# Editing a minibinder against an NB-ARC domain-containing protein

The target is an NB-ARC domain-containing protein from Brassicaceae.

Target sequence: MDEDPLQILEKLLHLKSVVLRYRSFDGRKMVCSKGGFPQLCNLGISLLYDLEEWIVEEGSMPCLRTLSIWYCEKLEELPEGLKYITSLKELKITDKNKEWKTKLVPGGESYHKVQHIPSVQLHYRGEE

Starting binder: MLTENQKQVIKAVYKIKERKAKKGIPFFPIILQDGDDEFYFLFKKNILYVTLISDGKIYYYELP

The predicted pose of the binder on its target:
Amino acid sequence: MDEDPLQILEKLLHLKSVVLRYRSFDGRKMVCSKGGFPQLCNLGISLLYDLEEWIVEEGSMPCLRTLSIWYCEKLEELPEGLKYITSLKELKITDKNKEWKTKLVPGGESYHKVQHIPSVQLHYRGEE
Amino acid sequence: MLTENQKQVIKAVYKIKERKAKKGIPFFPIILQDGDDEFYFLFKKNILYVTLISDGKIYYYELP
Repeated sequence: MDEDPLQILEKLLHLKSVVLRYRSFDGRKMVCSKGGFPQLCNLGISLLYDLEEWIVEEGSMPCLRTLSIWYCEKLEELPEGLKYITSLKELKITDKNKEWKTKLVPGGESYHKVQHIPSVQLHYRGEE
Repeated sequence: MLTENQKQVIKAVYKIKERKAKKGIPFFPIILQDGDDEFYFLFKKNILYVTLISDGKIYYYELP
């Protein structure tokens, strides 16, 4: 069984920052495992064209402070497990999809995943 | 001159490169900070290019 990039990288004990761009992850499902990325402070994912589902297990990325998501066009939901990452201080999403603005504000269907995060920046780059 | 930790990081990314090559994916960038070391990985033309910034110095490697 071939491990995906995150399953390989999350076992490295001292990673503080990981940026995965352009098919560095090419699966449909990404899993951040319990106990994975024990010292990770920053995670960036960008242009992961095939990514559809992202799962974060409770206990993953316990020190994560910043999360950036750029143009992951098939990713429709943030992982439920983000609610357990109480260290998270900044979430930045840049996308062509306006749905993030309605889902992640108070009253939105996904607000519970991000309500603990002090800075949530949603940047829409749509066609005009 | 590579430390054991630096070797572990490069070995992990090389394993990813081998999987990507097997799937016919021609290009991917991975950027990592491991401790105080910064790694820039680029896979192009079946070669893994590594730029390592450690202790204020820049090192370049090409791994077929």

All structures and changes in binding described here are computational predictions, untested by experiment.

## Design 1: I31M and L32Y

The starting binder is the first parent. In its first strand, Ile31 hydrogen-bonds backbone to backbone with target Val19, and Leu32 nestles against target Leu9, Leu15 and Val18. With I31M and L32Y, the model finds binding far less likely, so the parent stays. No reliable bound arrangement emerges. Tyrosine may be too large and polar for that hydrophobic patch, but either edit could be responsible.

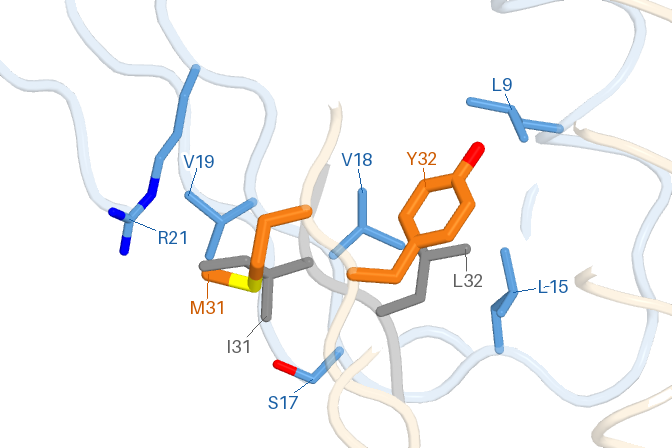
L32Y and I31M near target Leu9, Leu15, Val18 and Val19, with old side chains gray, new ones orange and target residues blue. Only one of the repeated predictions is pictured each time, with dashes for its possible hydrogen bonds; a bond that most other predictions lack is treated as absent in the text.

## Design 2: F27K and P29E

Binder Phe27, in a loop, rests on target Tyr22, while Pro29 in the first strand touches target Arg21. By the model, the edited binder is far more likely to bind, and it becomes the parent.

Lys27 still meets Tyr22. Glu29 touches both target residues and forms a salt bridge and a backbone hydrogen bond with Arg21. Proline has no amide hydrogen to donate, so replacing it plausibly extends the strand pairing while adding a complementary charge, although the two edits are not tested apart.

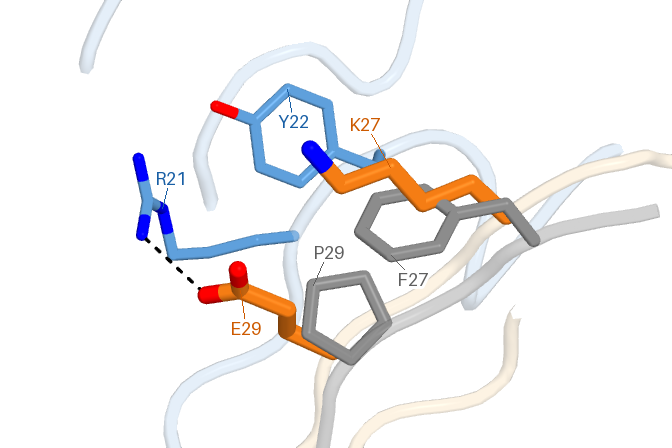
P29E and F27K beside target Arg21 and Tyr22.

## Design 3: Q8Y and I25V

Gln8, in the binder's first helix, touches target Leu12, and loop residue Ile25 touches target Asp26. The predicted likelihood of binding is about the same, and neither edit is kept. Tyr8 still lies against Leu12, while Val25 meets target Arg23 instead, apparently an even exchange.

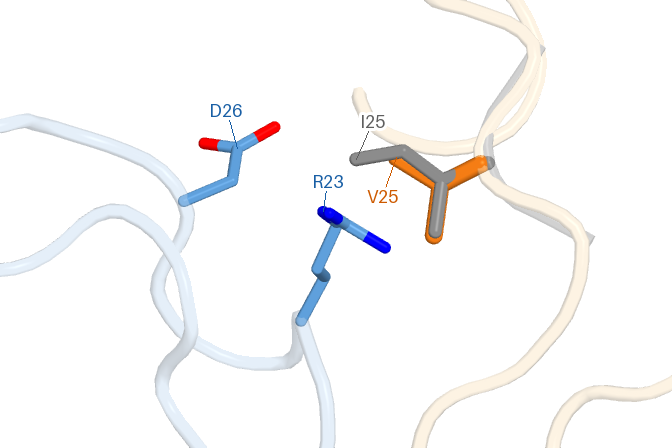
I25V with target Arg23 and Asp26.

## Design 4: R19M and I31F

Binder Arg19, in the helix, touches target Asp2 and Glu3 and hydrogen-bonds to the latter's backbone. Binder Ile31 pairs with target Val19. The model finds this design about as likely to bind as the parent, which stays. Met19 lies against target Asp4, Pro5 and Ile8, and Phe31 keeps the pairing while covering target Ser17 and Val19. New packing may offset the lost hydrogen bond.

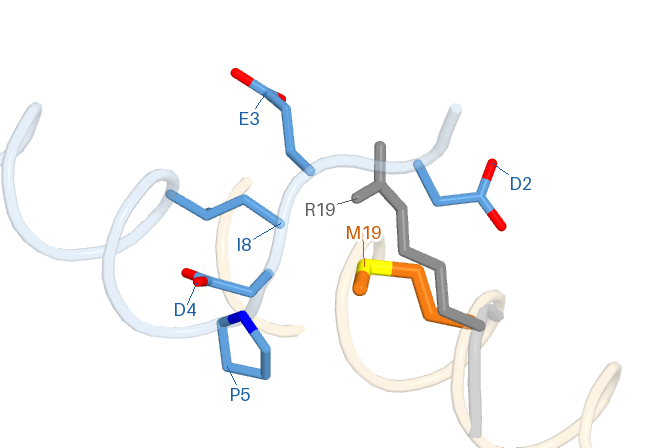
R19M among target Asp2, Glu3, Asp4, Pro5 and Ile8.

## Design 5: K23M and E29W

Both edits replace salt-bridging residues: helical Lys23 pairs with target Asp26, and Glu29 with target Arg21. Binding becomes far less likely in the model, and the edits are dropped. Met23 and Trp29 touch the same partners, and the backbone bond to Arg21 survives, but both salt bridges vanish. Nonpolar contact seems a poor substitute for charge pairing at one or both sites.

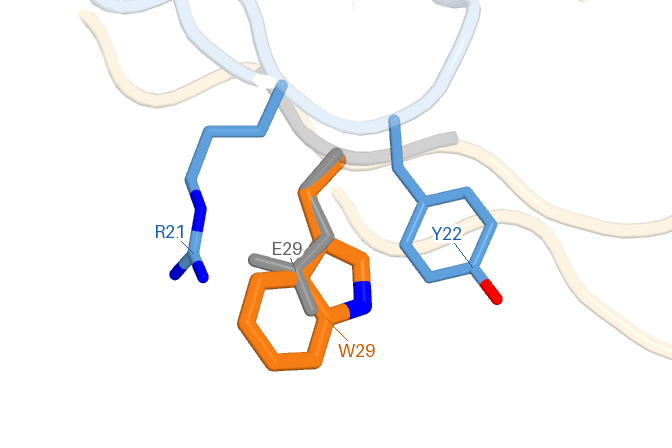
E29W beside target Arg21 and Tyr22.

## Design 6: I30D and D34F

In the binder's strand, Ile30 sits against target Leu20 and Ser24, while Asp34 touches target His14 and Leu15 and hydrogen-bonds to the Leu15 backbone. This design is predicted to be far less likely to bind and is set aside. Asp30 hydrogen-bonds to Ser24 but leaves Leu20. Phe34 reaches target Leu12 but loses the hydrogen bond. Putting a charge beside a hydrophobic leucine is one probable cost.

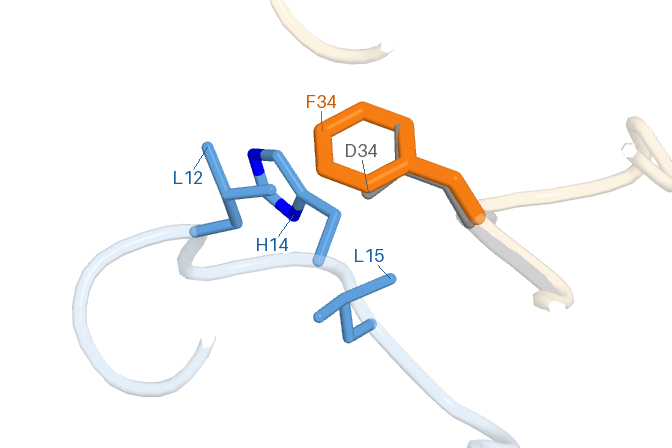
D34F with target Leu12, His14 and Leu15.

## Design 7: K27T and D55N

Binder Lys27 leans on target Tyr22, whereas Asp55, in another loop, has no lasting target contact. The modelled chance of binding hardly moves, and the parent is retained. Thr27 only grazes Tyr22, and Asn55 remains unengaged. Lysine itself therefore seems dispensable at position 27.

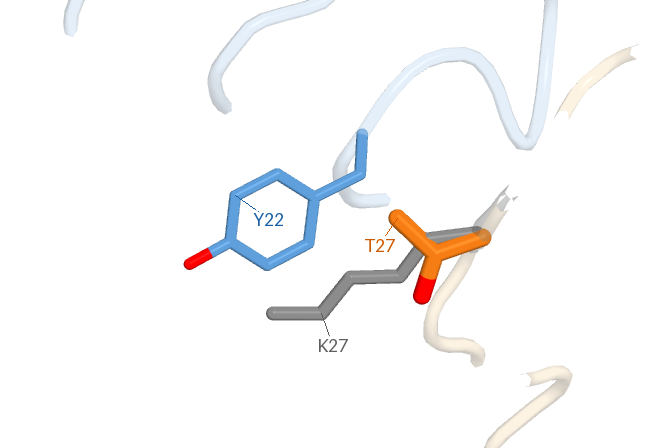
K27T next to target Tyr22.

## Design 8: K15R and K27N

Binder Lys15 extends from the helix to target Ile8, and Lys27 contacts target Tyr22. By the model, binding is about as likely as before, so neither edit is adopted. Arg15 trades the Ile8 contact for a salt bridge with target Glu3, and Asn27 brushes target Tyr22 and Arg23. An added charge pair need not bring a net gain.

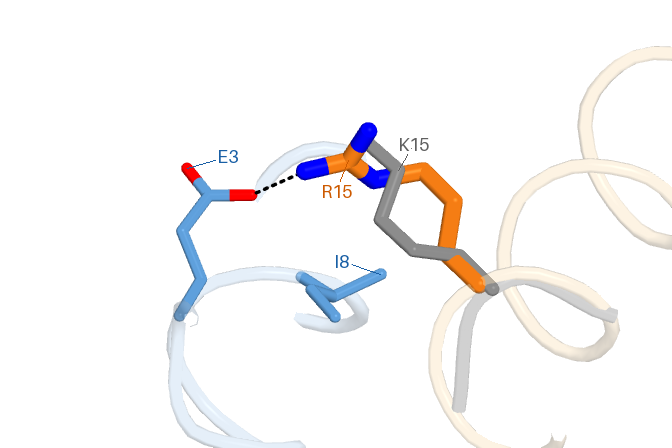
K15R with target Glu3 and Ile8.

## Design 9: N5T and I30F

Binder Asn5, early in the helix, lightly touches target His14, and Ile30 contacts target Leu20 and Ser24. The model makes this pair far less likely to bind, and it is discarded. Thr5 has no stable contact. Phe30 keeps both partners and reaches target Leu9, but binder Leu32 loses target Leu15. The ring may crowd the hydrophobic patch and displace its neighbor.

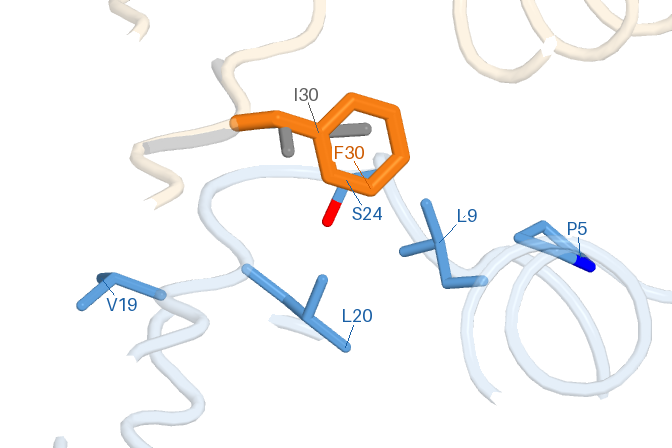
I30F among target Leu9, Leu20 and Ser24.

## Design 10: K15G and K23L

Two lysines of the binder's helix change: Lys15, which rests on target Ile8, and Lys23, which forms a salt bridge with target Asp26. The result is less likely to bind, by the model, and the parent stands. Gly15 makes no lasting contact, and Leu23 scarcely reaches Asp26. Lost packing, lost charge pairing and glycine's tendency to loosen helices could all contribute.

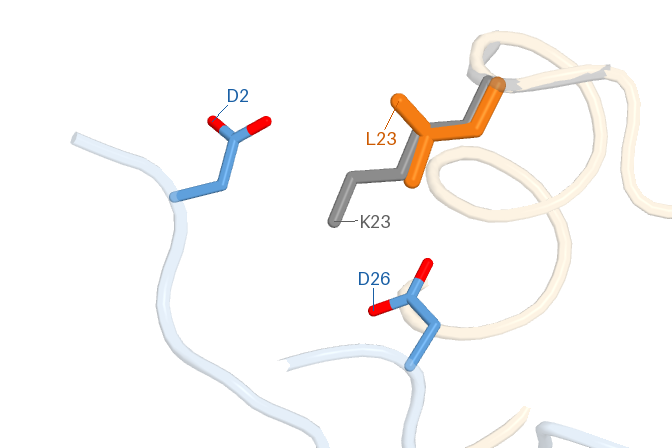
K23L near target Asp2 and Asp26.

## Design 11: Q8L and D34L

Binder Gln8 touches target Leu12, and Asp34 contacts target His14 and Leu15, hydrogen-bonding to the latter's backbone. The computed likelihood of binding is essentially unchanged, and the edits are not kept. Leu8 skims Leu12, while Leu34 retains both neighbors without the hydrogen bond. That bond appears expendable, which casts more suspicion on I30D in Design 6.

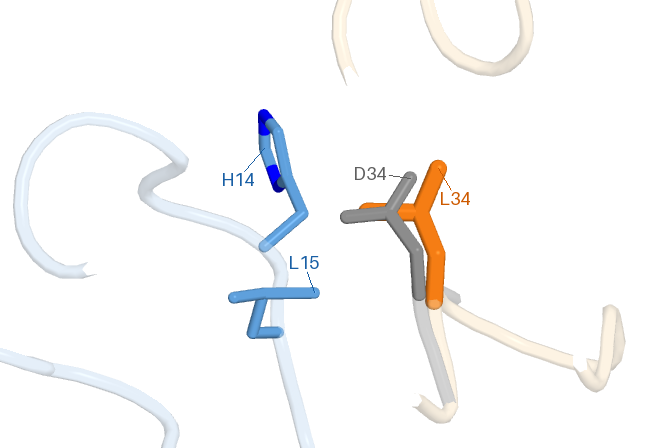
D34L beside target His14 and Leu15.

## Design 12: K20R and L32V

From the helix, binder Lys20 hydrogen-bonds to the backbone of target Arg23 and Ser24 and forms a salt bridge with target Asp26. Binder Leu32 contacts target Leu9, Leu15 and Val18. Binding is predicted to be less likely, so the parent remains. Arg20 preserves those polar links, but Val32 only grazes target Leu15 and Ser17. Valine's shorter reach is the likelier cause, though it is not isolated.

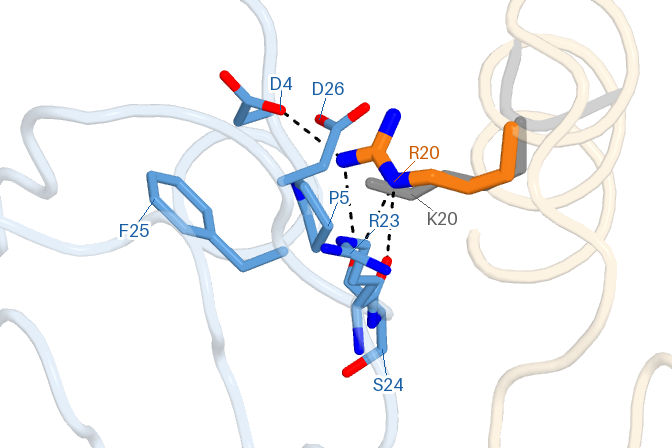
K20R with target Arg23, Ser24 and Asp26.

## Design 13: I30T and I31D

Binder Ile30 lies against target Leu20 and Ser24, and Ile31 pairs with the backbone of target Val19. The model rates the edited binder far less likely to bind, and it is dropped. It cannot be placed reliably on the target, so there are no new contacts to interpret. Threonine reduces hydrophobic surface and aspartate is a poor strand former, and either might weaken the pairing.

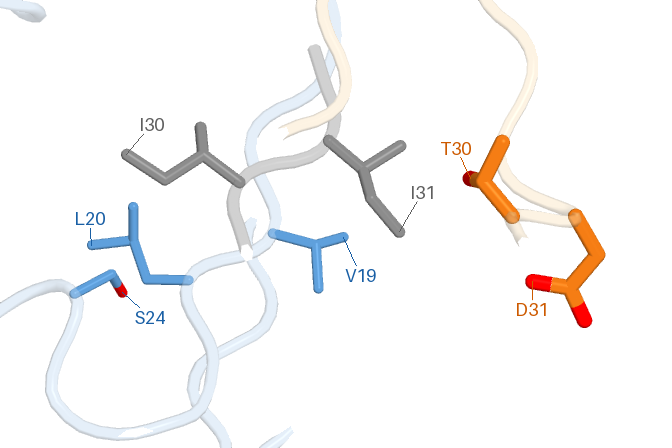
I30T and I31D, laid onto the parent's pose, near target Val19, Leu20 and Ser24.

## Design 14: I16F and F28H

Ile16 in the binder's helix fits against target Pro5, Ile8 and Leu9, and Phe28 in the strand touches target Ser24. These edits leave the binder less likely to bind in the model and are not retained. Phe16 exchanges Ile8 for Ser24, and His28 adds target Tyr22. Binder Lys20 loses its bond to target Arg23, and binder Lys27 leaves Tyr22, suggesting that the new rings disturb neighboring contacts.

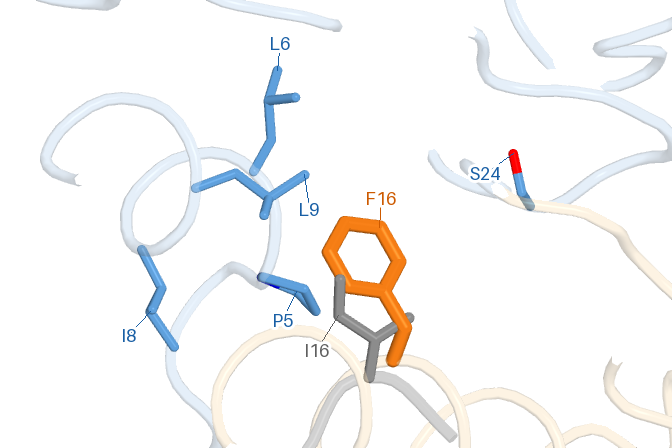
I16F among target Pro5, Ile8, Leu9 and Ser24.

## Design 15: I16Y and I30W

Binder Ile16 contacts target Pro5, Ile8 and Leu9, while Ile30 contacts target Leu20 and Ser24. With aromatics at both positions, predicted binding is far less likely, and the parent stays. Tyr16 loses Leu9, Trp30 spreads onto Pro5 and Leu9, and both hydrogen-bond to Ser24. However, binder Lys20 loses its bonds to the target backbone. The extra bulk seems to make contacts at the expense of the existing fit.

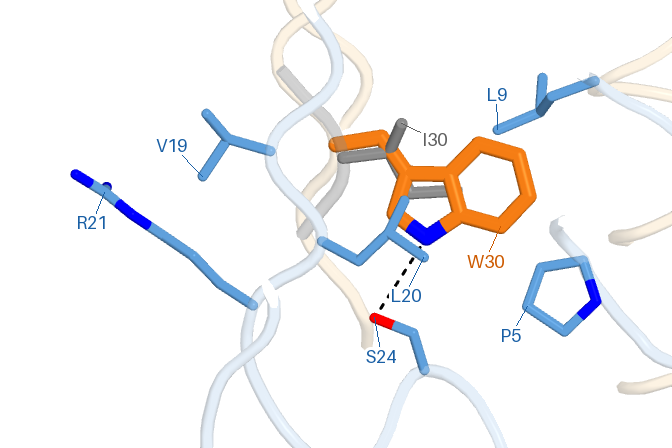
I30W among target Pro5, Leu9, Leu20 and Ser24.

## Design 16: K20Q and N46K

Binder Lys20 bonds to the backbone of target Arg23 and Ser24 and pairs with target Asp26. Asn46, in a binder loop, has no lasting target contact. By the model, this design is more likely to bind, and it becomes the parent.

Gln20 hydrogen-bonds to Asp26 and the Arg23 backbone, while Lys46 stays off the interface. Binder Arg19 now forms a salt bridge with Asp26 and touches target Asp4 and Pro5. A neutral residue at position 20 may free Asp26 for the arginine, though an indirect effect of N46K cannot be excluded.

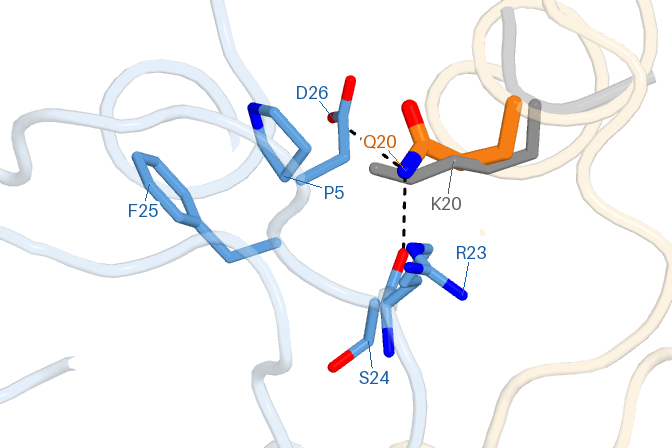
K20Q with target Arg23, Ser24 and Asp26.

## Design 17: Q8S and Q33V

Binder Gln8 now only brushes target Leu12, and Gln33 pairs through its backbone with target Lys16 and Ser17. The model finds binding about equally likely, and the parent is kept. Ser8 and Val33 reproduce the old contacts, probably because position 8 is peripheral and position 33 works mainly through its backbone.

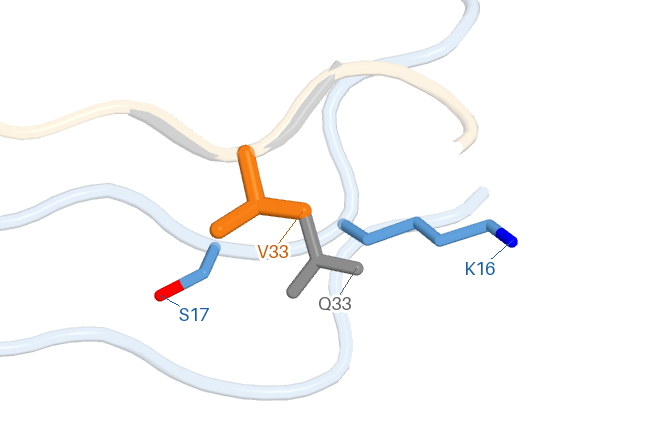
Q33V beside target Lys16 and Ser17.

## Design 18: R19T and K27W

Binder Arg19 bonds to the backbone of target Glu3, touches target Asp4 and Pro5, and pairs with target Asp26. Binder Lys27 rests on target Tyr22. The edited binder is computed to be far less likely to bind and is discarded. Trp27 keeps Tyr22, but Thr19 touches only target Asp2.

Losing the arginine's network is the probable cost, though tryptophan may contribute. Methionine may have been tolerated in Design 4 because it supplied packing of its own, and Arg19 in that parent had no salt bridge to lose.

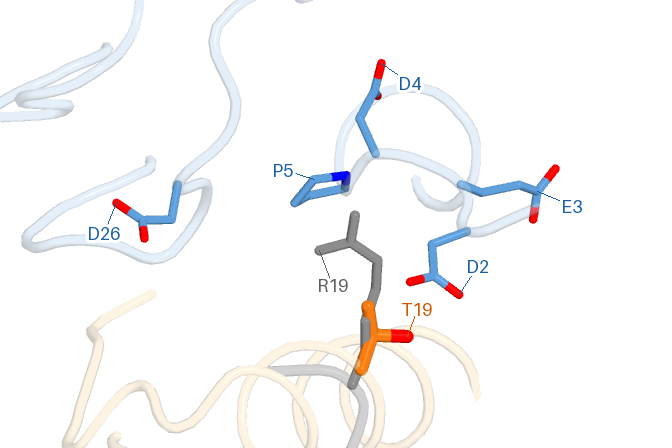
R19T among target Asp2, Glu3, Asp4, Pro5 and Asp26.

## Design 19: I30A and I31V

Binder Ile30 meets target Leu20 and Ser24, and Ile31 pairs with target Val19. Binding is far less likely by the model, so the parent stands. Val31 preserves the backbone bond, but Ala30 hardly reaches Val19 and Leu20, and binder Val9 and Lys15 lose their target contacts. Since position 31 accepted phenylalanine earlier, a cavity at position 30 is the more plausible explanation.

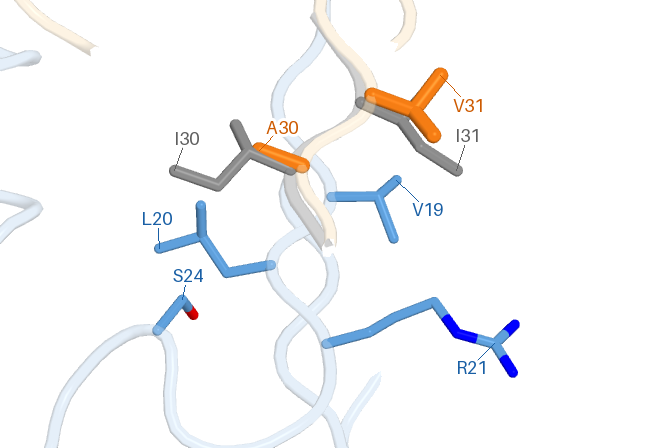
I31V and I30A near target Val19, Leu20 and Ser24.

## What the target wants from a binder

Design 16 is the best overall. It carries F27K, P29E, K20Q and N46K, has a confidently modelled interface, and is predicted to be far more likely to bind than the starting binder.

Final sequence: MLTENQKQVIKAVYKIKERQAKKGIPKFEIILQDGDDEFYFLFKKKILYVTLISDGKIYYYELP

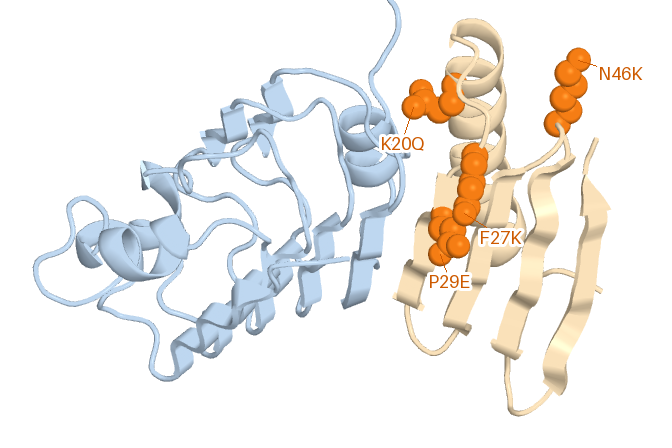
The final complex, with the target pale blue, the binder pale orange and side chains that differ from the start as orange spheres.

The predictions favor a binder strand, here residues 29 to 33, that pairs with the target's strand from Lys16 to Arg21. Glutamate suits position 29, offering both a backbone bond and a charge partner to target Arg21. Positions 31 and 33 act mainly through the backbone and accept some other good strand formers.

They also favor medium-sized aliphatic side chains on the hydrophobic patch: binder Ile16 against target Pro5, Ile8 and Leu9, Ile30 against target Leu20, and Leu32 against target Leu9, Leu15 and Val18. Facing the acidic target residues Glu3 and Asp26, the preferred helix presents long basic side chains, Lys15, Arg19 and Lys23, with a neutral hydrogen-bonding Gln20. Binder positions 8, 27 and 34 allow more variety.

Because the edits come in pairs, preferences at single positions remain inferences. The most consistent is to keep Ile30, since every design making it smaller, polar, charged or aromatic is predicted to fare far worse. The predictions also discourage aromatics at position 16, a shorter or bulkier residue at 32, and giving up the salt bridges to target Arg21 and Asp26.